# Editing an antibody against a DUF721 domain-containing protein

The target is a DUF721 domain-containing protein from an unclassified Acidobacteriota bacterium. The binding site spans two helical stretches and a short piece of loop, where hydrophobic side chains lie among arginines, lysines and glutamines.

Target sequence: MRQFPAAGVNRLNEMVKAVRRRQGWGDISAVVDPPLRPEHPPVLRLEKSGTTLCVPIDVRAVEQAMRTGQESPLLVEIKQGFLRILKAAERREKVFRPAGPPRKGRSF

Starting antibody Fv: VH: QVQLVQSGAEVKKPGASVKVSCKASGYTFTLYAINWMRQAPGQGLEWMGWIDWKYEYPKYADKFQGRVTFTLDTSISTAYMELSRLRSDDTAVYYCAREDFATDALDYWGQGTLVTVSS VL: DVVMTQSPLSLPVTLGQPASISCRSSQSLYDPFFGNLLHWYLQKPGQSPQLLIYKASNRFSGVPDRFSGSGSGTDFTLKISRVEAEDVGVYYCMQNIQMPYTFGQGTKLEIK

The two are predicted to dock like this:
Amino acid sequence: MRQFPAAGVNRLNEMVKAVRRRQGWGDISAVVDPPLRPEHPPVLRLEKSGTTLCVPIDVRAVEQAMRTGQESPLLVEIKQGFLRILKAAERREKVFRPAGPPRKGRSF
Amino acid sequence: QVQLVQSGAEVKKPGASVKVSCKASGYTFTLYAINWMRQAPGQGLEWMGWIDWKYEYPKYADKFQGRVTFTLDTSISTAYMELSRLRSDDTAVYYCAREDFATDALDYWGQGTLVTVSS
Amino acid sequence: DVVMTQSPLSLPVTLGQPASISCRSSQSLYDPFFGNLLHWYLQKPGQSPQLLIYKASNRFSGVPDRFSGSGSGTDFTLKISRVEAEDVGVYYCMQNIQMPYTFGQGTKLEIK
Repeated sequence: MRQFPAAGVNRLNEMVKAVRRRQGWGDISAVVDPPLRPEHPPVLRLEKSGTTLCVPIDVRAVEQAMRTGQESPLLVEIKQGFLRILKAAERREKVFRPAGPPRKGRSF
Repeated sequence: QVQLVQSGAEVKKPGASVKVSCKASGYTFTLYAINWMRQAPGQGLEWMGWIDWKYEYPKYADKFQGRVTFTLDTSISTAYMELSRLRSDDTAVYYCAREDFATDALDYWGQGTLVTVSS
Repeated sequence: DVVMTQSPLSLPVTLGQPASISCRSSQSLYDPFFGNLLHWYLQKPGQSPQLLIYKASNRFSGVPDRFSGSGSGTDFTLKISRVEAEDVGVYYCMQNIQMPYTFGQGTKLEIK
């Protein structure tokens, strides 16, 4: 599986595009990076509104898809990565909303 | 085995809000989404949006954005849809349905909840 | 938005005879990873919709084999080989390849 890295990574990125398009998540940056070493999993790197997540893709799911042709588990895993960053970005947005009190100053 | 049971019919005045419940049983709820649809009398089906159970992230059809809220109570396996600022053209039967990852379809539906909005 | 167009809108059928319902979409419902994201539902009188066919051609659990679906891309057909009294109701096609998810107008099947 790991010596499938260019073709496998390209296919994973096509799956990411398909999930993103279907759900209307075009405002999320998402790309699968090849691992630096062959024994490491590929990583789905997601970014939205200053929030970044890196989600390793389960190598066993990739190997199962290659062996059986069943890609649905990968599509689910990718979708869950998007949901995870959407929730994380929502929480960050609530924390960083401007909360400055109105200044009622008699200050000098 | 899989079952979605909705709350009973409601009559509301214009300007009010309604909250419809959808209690799920018979499956591992966190692996699916709940979709909400409505059907005006004598008309077809209209999709309102979905909520993912695991991350509790809602998605709304643009038409309903700002008026509808989807929530979950995981302790009782129940999804909720709240629609505010009701108008007479919101009179409809409201449905919840499970979106299944294997079929990618809405495979099990609740029995429907009639909401009547009248002056 | 993806527009779903069914024909006919009214379908009177003699008991025991075949029926055919067409559904056309304003854009392709095919995805190389998800397949054809077109589904068929039956809403019997006074009931909620029930899934018949998912992804164009797959019968849902418990659906009789007299129901079959075919088609790809923008053109889809639901067939009933021999109509029975319990098949009366409104048939909807639905797409979920992109949001908002949309339904056809419905085809009312009646026994004449």

Antibody residues are marked HC (heavy chain) or LC (light chain), and unmarked residues belong to the target. Numbering runs sequentially along each chain. All structures and binding outcomes here are computed, not measured.

In the starting design, LC F33 and LC F34 cover the surface around A18 and L75, while HC W50, HC D52, HC Y55 and HC Y57 gather around L83. HC E99 and HC D104 form salt bridges with R22, and LC D31 forms one with R21.

Round 1. With LC M99->L, predicted binding goes up. The methionine in CDR-L3 only grazes R22 and Q23, whereas leucine rests against Q23 and makes a backbone-to-backbone hydrogen bond with R22. HC W50 also gains packing and a hydrogen bond with Q23, so the branched side chain may help this corner settle. The variant becomes the working design.

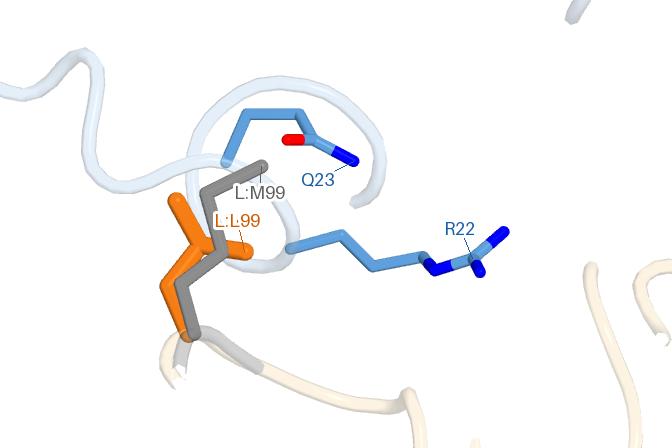
LC M99->L beside R22 and Q23, with the old side chain in gray, the new one in orange and target residues in blue. Throughout, dashed lines are the polar contacts of just the one model drawn; some don't hold up in repeat predictions, and the text doesn't count them.

Round 2. The computed binding call for LC I97->V is a loss. Isoleucine at this CDR-L3 position brushes R21 and R22, and the shorter valine brushes only R22. Such faint contacts do little to explain the drop. LC I97 stays.

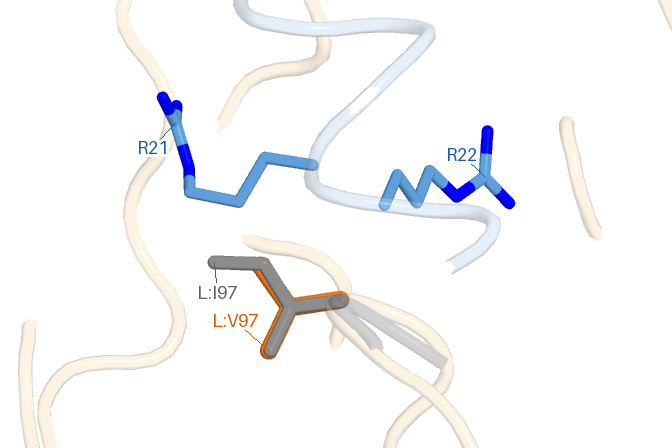
LC I97->V beside R21 and R22.

Round 3. Compared with the working design, the binder carrying LC F34->D shows a large loss of predicted affinity. The CDR-L1 phenylalanine lies against A18, V19, R22 and L75, and the variant has no reliable bound pose. Aspartate probably leaves this mostly nonpolar patch unfilled while bringing a charge that is costly to bury. The edit is dropped.

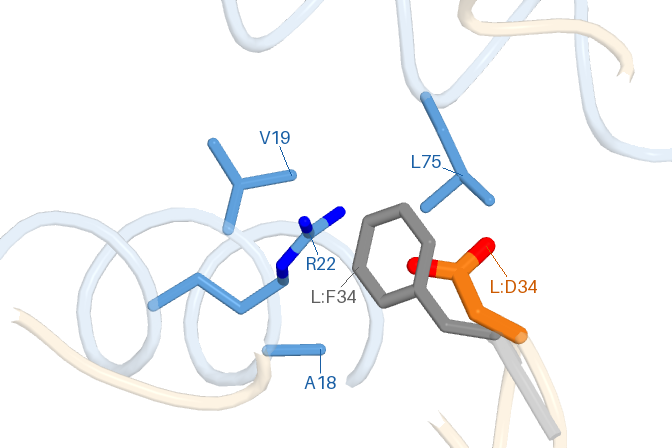
LC F34->D laid onto the earlier design's pose, with A18, V19, R22 and L75.

Round 4. HC F101->V together with LC F34->E is predicted to make a far worse binder. Beforehand, HC F101 in CDR-H3 touches V76 and LC F34 covers its nonpolar patch; afterward, the antibody cannot be placed with confidence. Round 3 makes the new acid a suspect, but the two effects cannot be separated. Both phenylalanines stay.

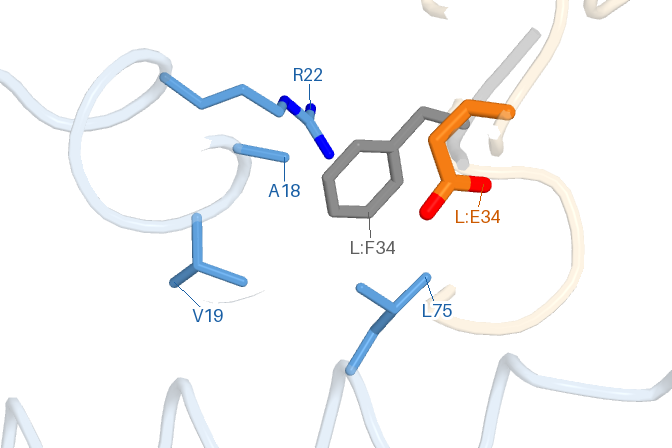
LC F34->E laid onto the earlier design's pose, with A18, V19, R22 and L75.

Round 5. Modelling HC D52->A suggests much poorer binding. This CDR-H2 aspartate sits against L83, and no dependable complex emerges with alanine. That contact alone hardly explains so large an effect, though the polar side chain may help hold the loop in shape. HC D52 is kept.

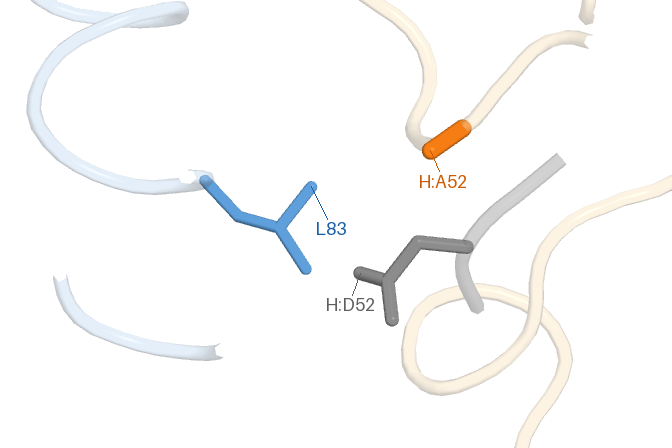
HC D52->A beside L83.

Round 6. The expected effect on affinity of HC L31->N with HC A102->L is beneficial. Neither original residue has a steady target contact. The new asparagine in CDR-H1 hydrogen-bonds to Q80, which a leucine side chain cannot do, while HC L102 in CDR-H3 finds no steady partner in this structure. The hydrogen bond is a plausible contributor, but neither edit is tested alone. Both join the working design.

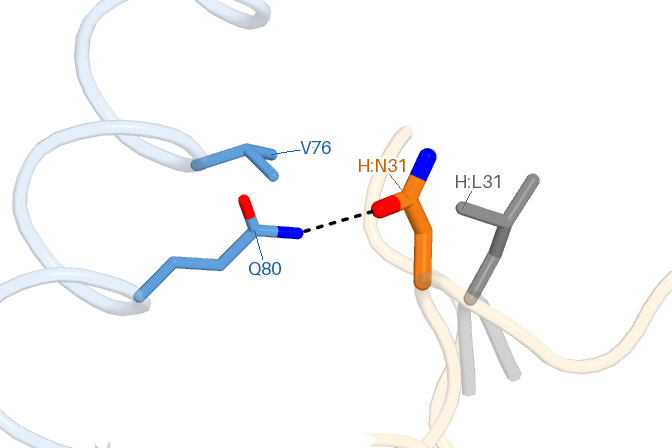
HC L31->N beside V76 and Q80.

Round 7. With HC Y57->I, modelled binding rises. The CDR-H2 tyrosine contacts L83 and L86, and isoleucine keeps both while adding K87. A compact hydrocarbon may fit better between the leucines and the nonpolar stem of the lysine. The edit is carried forward.

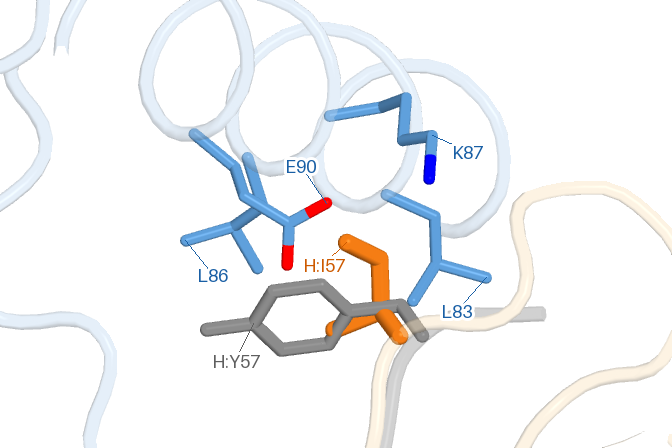
HC Y57->I beside L83, L86, K87 and E90.

Round 8. The computed call for LC F33->M is essentially no change. In CDR-L1, methionine touches R11, E14, M15, A18 and L75, just as phenylalanine does. This surface seems to accept hydrophobic bulk with or without a ring. The working design keeps LC F33.

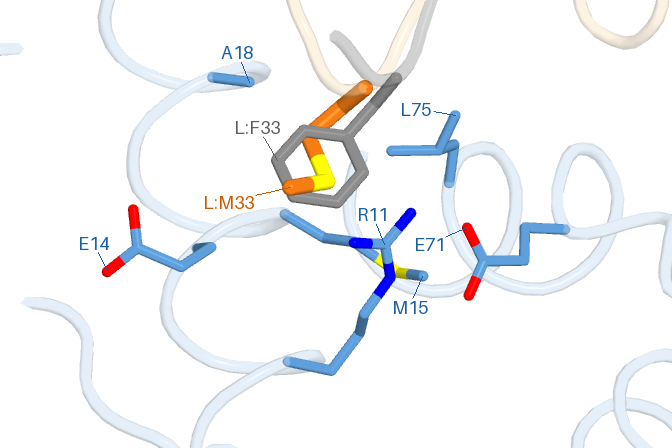
LC F33->M beside R11, E14, M15, A18, E71 and L75.

Round 9. Against the working design, the binder carrying HC Y55->D shows a steep loss of predicted affinity. The CDR-H2 tyrosine stretches across Q80, L83, R84 and K87, and the variant yields no trustworthy pose. The nearby positive charges apparently cannot make a short acid a substitute for that broad ring. HC Y55 stays.

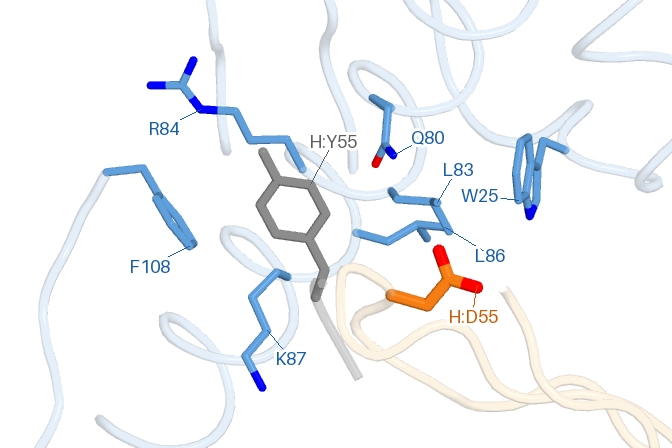
HC Y55->D laid onto the earlier design's pose, with target residues including Q80, L83, R84 and K87.

Round 10. HC D104->W is expected to give a much weaker binder. The CDR-H3 aspartate forms a salt bridge with R22, and with tryptophan the bound arrangement becomes uncertain. Lost charge pairing, added bulk or both could be responsible. The edit is set aside.

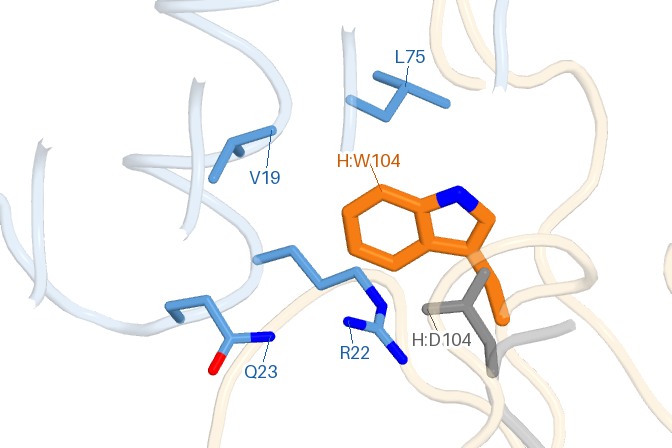
HC D104->W beside V19, R22, Q23 and L75.

Round 11. Modelling HC D52->T suggests roughly unchanged binding. Threonine preserves the L83 contact, and HC F101 picks up one with Q80. Read alongside round 5, this implies that the charge is dispensable, but that some size or polarity beyond alanine's matters. HC D52 remains.

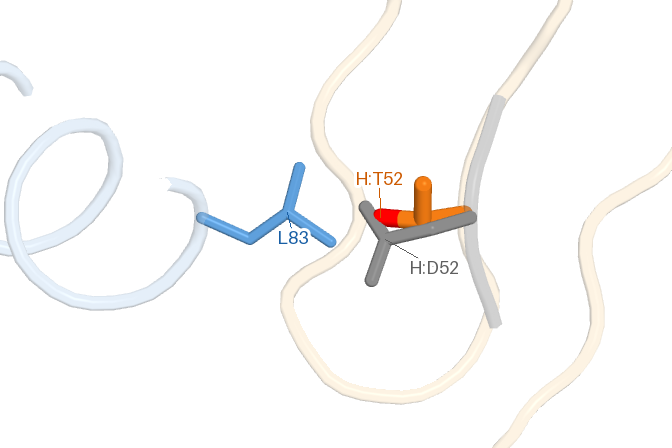
HC D52->T beside L83.

Round 12. No real effect on affinity is expected from LC L99->M. Both side chains lie against Q23, although HC W50 loses its packing and hydrogen bond there, and LC Y101 loses its own hydrogen bond to Q23. The contacts do not explain why undoing round 1 costs so little; leucine's advantage may depend on the rest of the design. LC L99 stays.

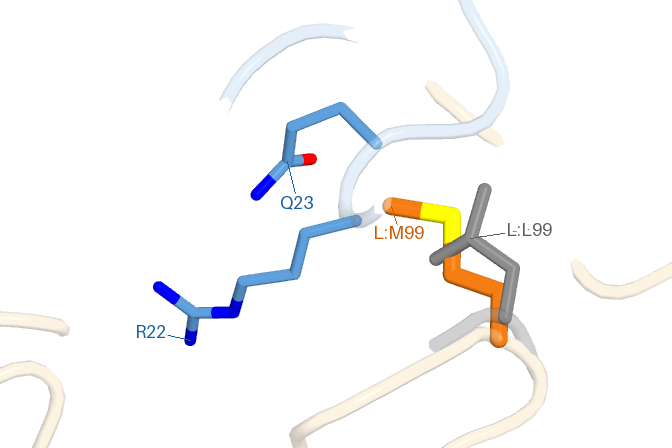
LC L99->M beside R22 and Q23.

Round 13. With LC L99->V, predicted binding stays about level. Valine keeps the Q23 contact and makes a backbone hydrogen bond with R22, which leucine no longer shows in the working design. The position now appears to tolerate several hydrophobic shapes, and leucine is retained.

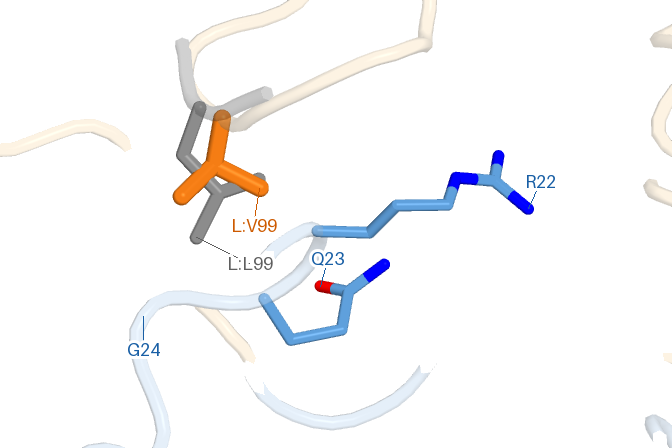
LC L99->V beside R22, Q23 and G24.

Round 14. The computed call for HC T30->D with HC L102->Y is no appreciable change. HC T30 in CDR-H1 hydrogen-bonds to Q80 through its backbone, and aspartate does the same. HC L102 by now rests on S72, P73 and V76, and tyrosine covers those residues too. The preserved contacts fit the outcome, and neither edit is adopted.

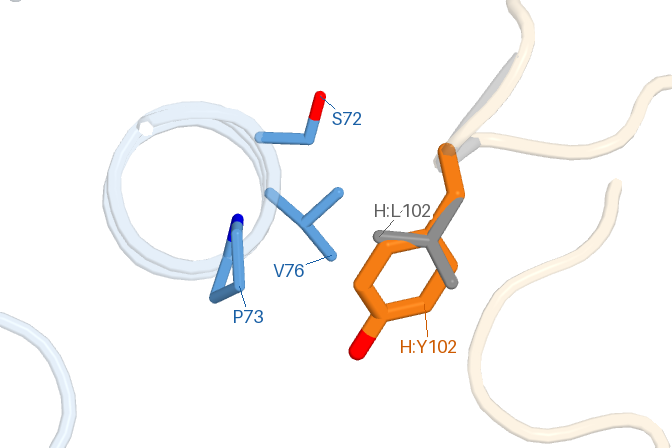
HC L102->Y beside S72, P73 and V76.

Round 15. Compared with the working design, the binder carrying LC I97->Y shows about the same predicted affinity. Isoleucine only skims R22, while tyrosine leans on R21 and adds a backbone hydrogen bond to it. Extra contacts do not always bring a predicted gain. LC I97 stays.

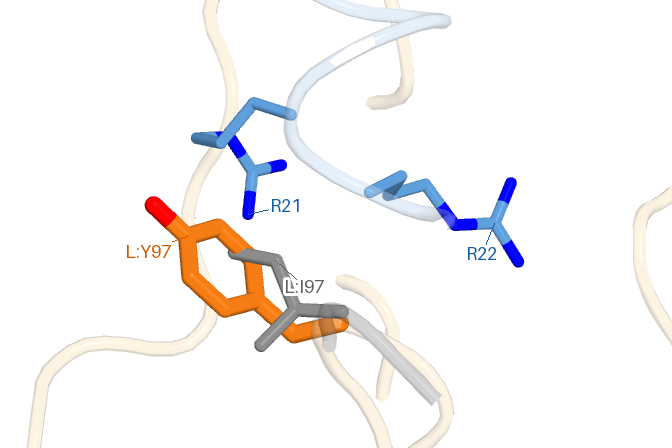
LC I97->Y beside R21 and R22.

Round 16. The expected effect of HC I57->T on affinity is detrimental. Threonine still touches L83 and L86 but gives up K87. Elsewhere, HC T30 loses its hydrogen bond to Q80 and HC L102 its contact with P73. The smaller, more polar residue probably seats the heavy chain less snugly along the helix, and the edit is dropped.

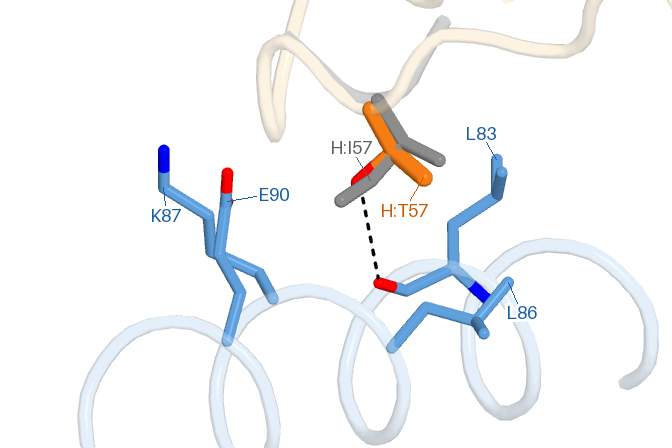
HC I57->T beside L83, L86, K87 and E90.

The best design of the series is the one from round 7, carrying LC M99->L, HC L31->N, HC A102->L and HC Y57->I. It is predicted to bind far better than the start, with a confidently modelled interface.

Final design: VH: QVQLVQSGAEVKKPGASVKVSCKASGYTFTNYAINWMRQAPGQGLEWMGWIDWKYEIPKYADKFQGRVTFTLDTSISTAYMELSRLRSDDTAVYYCAREDFLTDALDYWGQGTLVTVSS VL: DVVMTQSPLSLPVTLGQPASISCRSSQSLYDPFFGNLLHWYLQKPGQSPQLLIYKASNRFSGVPDRFSGSGSGTDFTLKISRVEAEDVGVYYCMQNIQLPYTFGQGTKLEIK

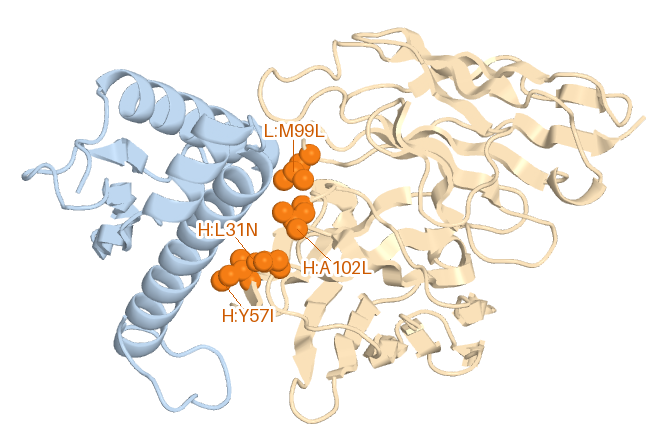
The whole final complex, with the target in pale blue, the binder in pale orange and side chains that differ from the start as orange spheres.

Against this target, the predictions favor hydrophobic cover on two patches. Around A18, V19 and L75, that means phenylalanine at LC 34 and phenylalanine or methionine at LC 33. Around L83, it means the broad ring of HC Y55 and, at HC 57, isoleucine over tyrosine or threonine. HC W50, HC F101 and HC L102 extend the packing, although their individual contributions are not isolated.

The favored design also gives the target's polar residues partners. HC D104 pairs with R22, LC D31 with R21 and HC E99 now with K79, while HC N31 hydrogen-bonds to Q80. There is some latitude at HC 52, which accepts aspartate or threonine, and at LC 99, where leucine, methionine and valine fare alike in the final background.

The predictions argue most strongly against putting an acid in place of LC F34 or HC Y55, trading HC D104 for tryptophan, or trimming HC D52 to alanine. Shortening LC I97 to valine is also disfavored. Although the site is rich in positive charge, the modelled binding suffers when an acid replaces a well-packed ring.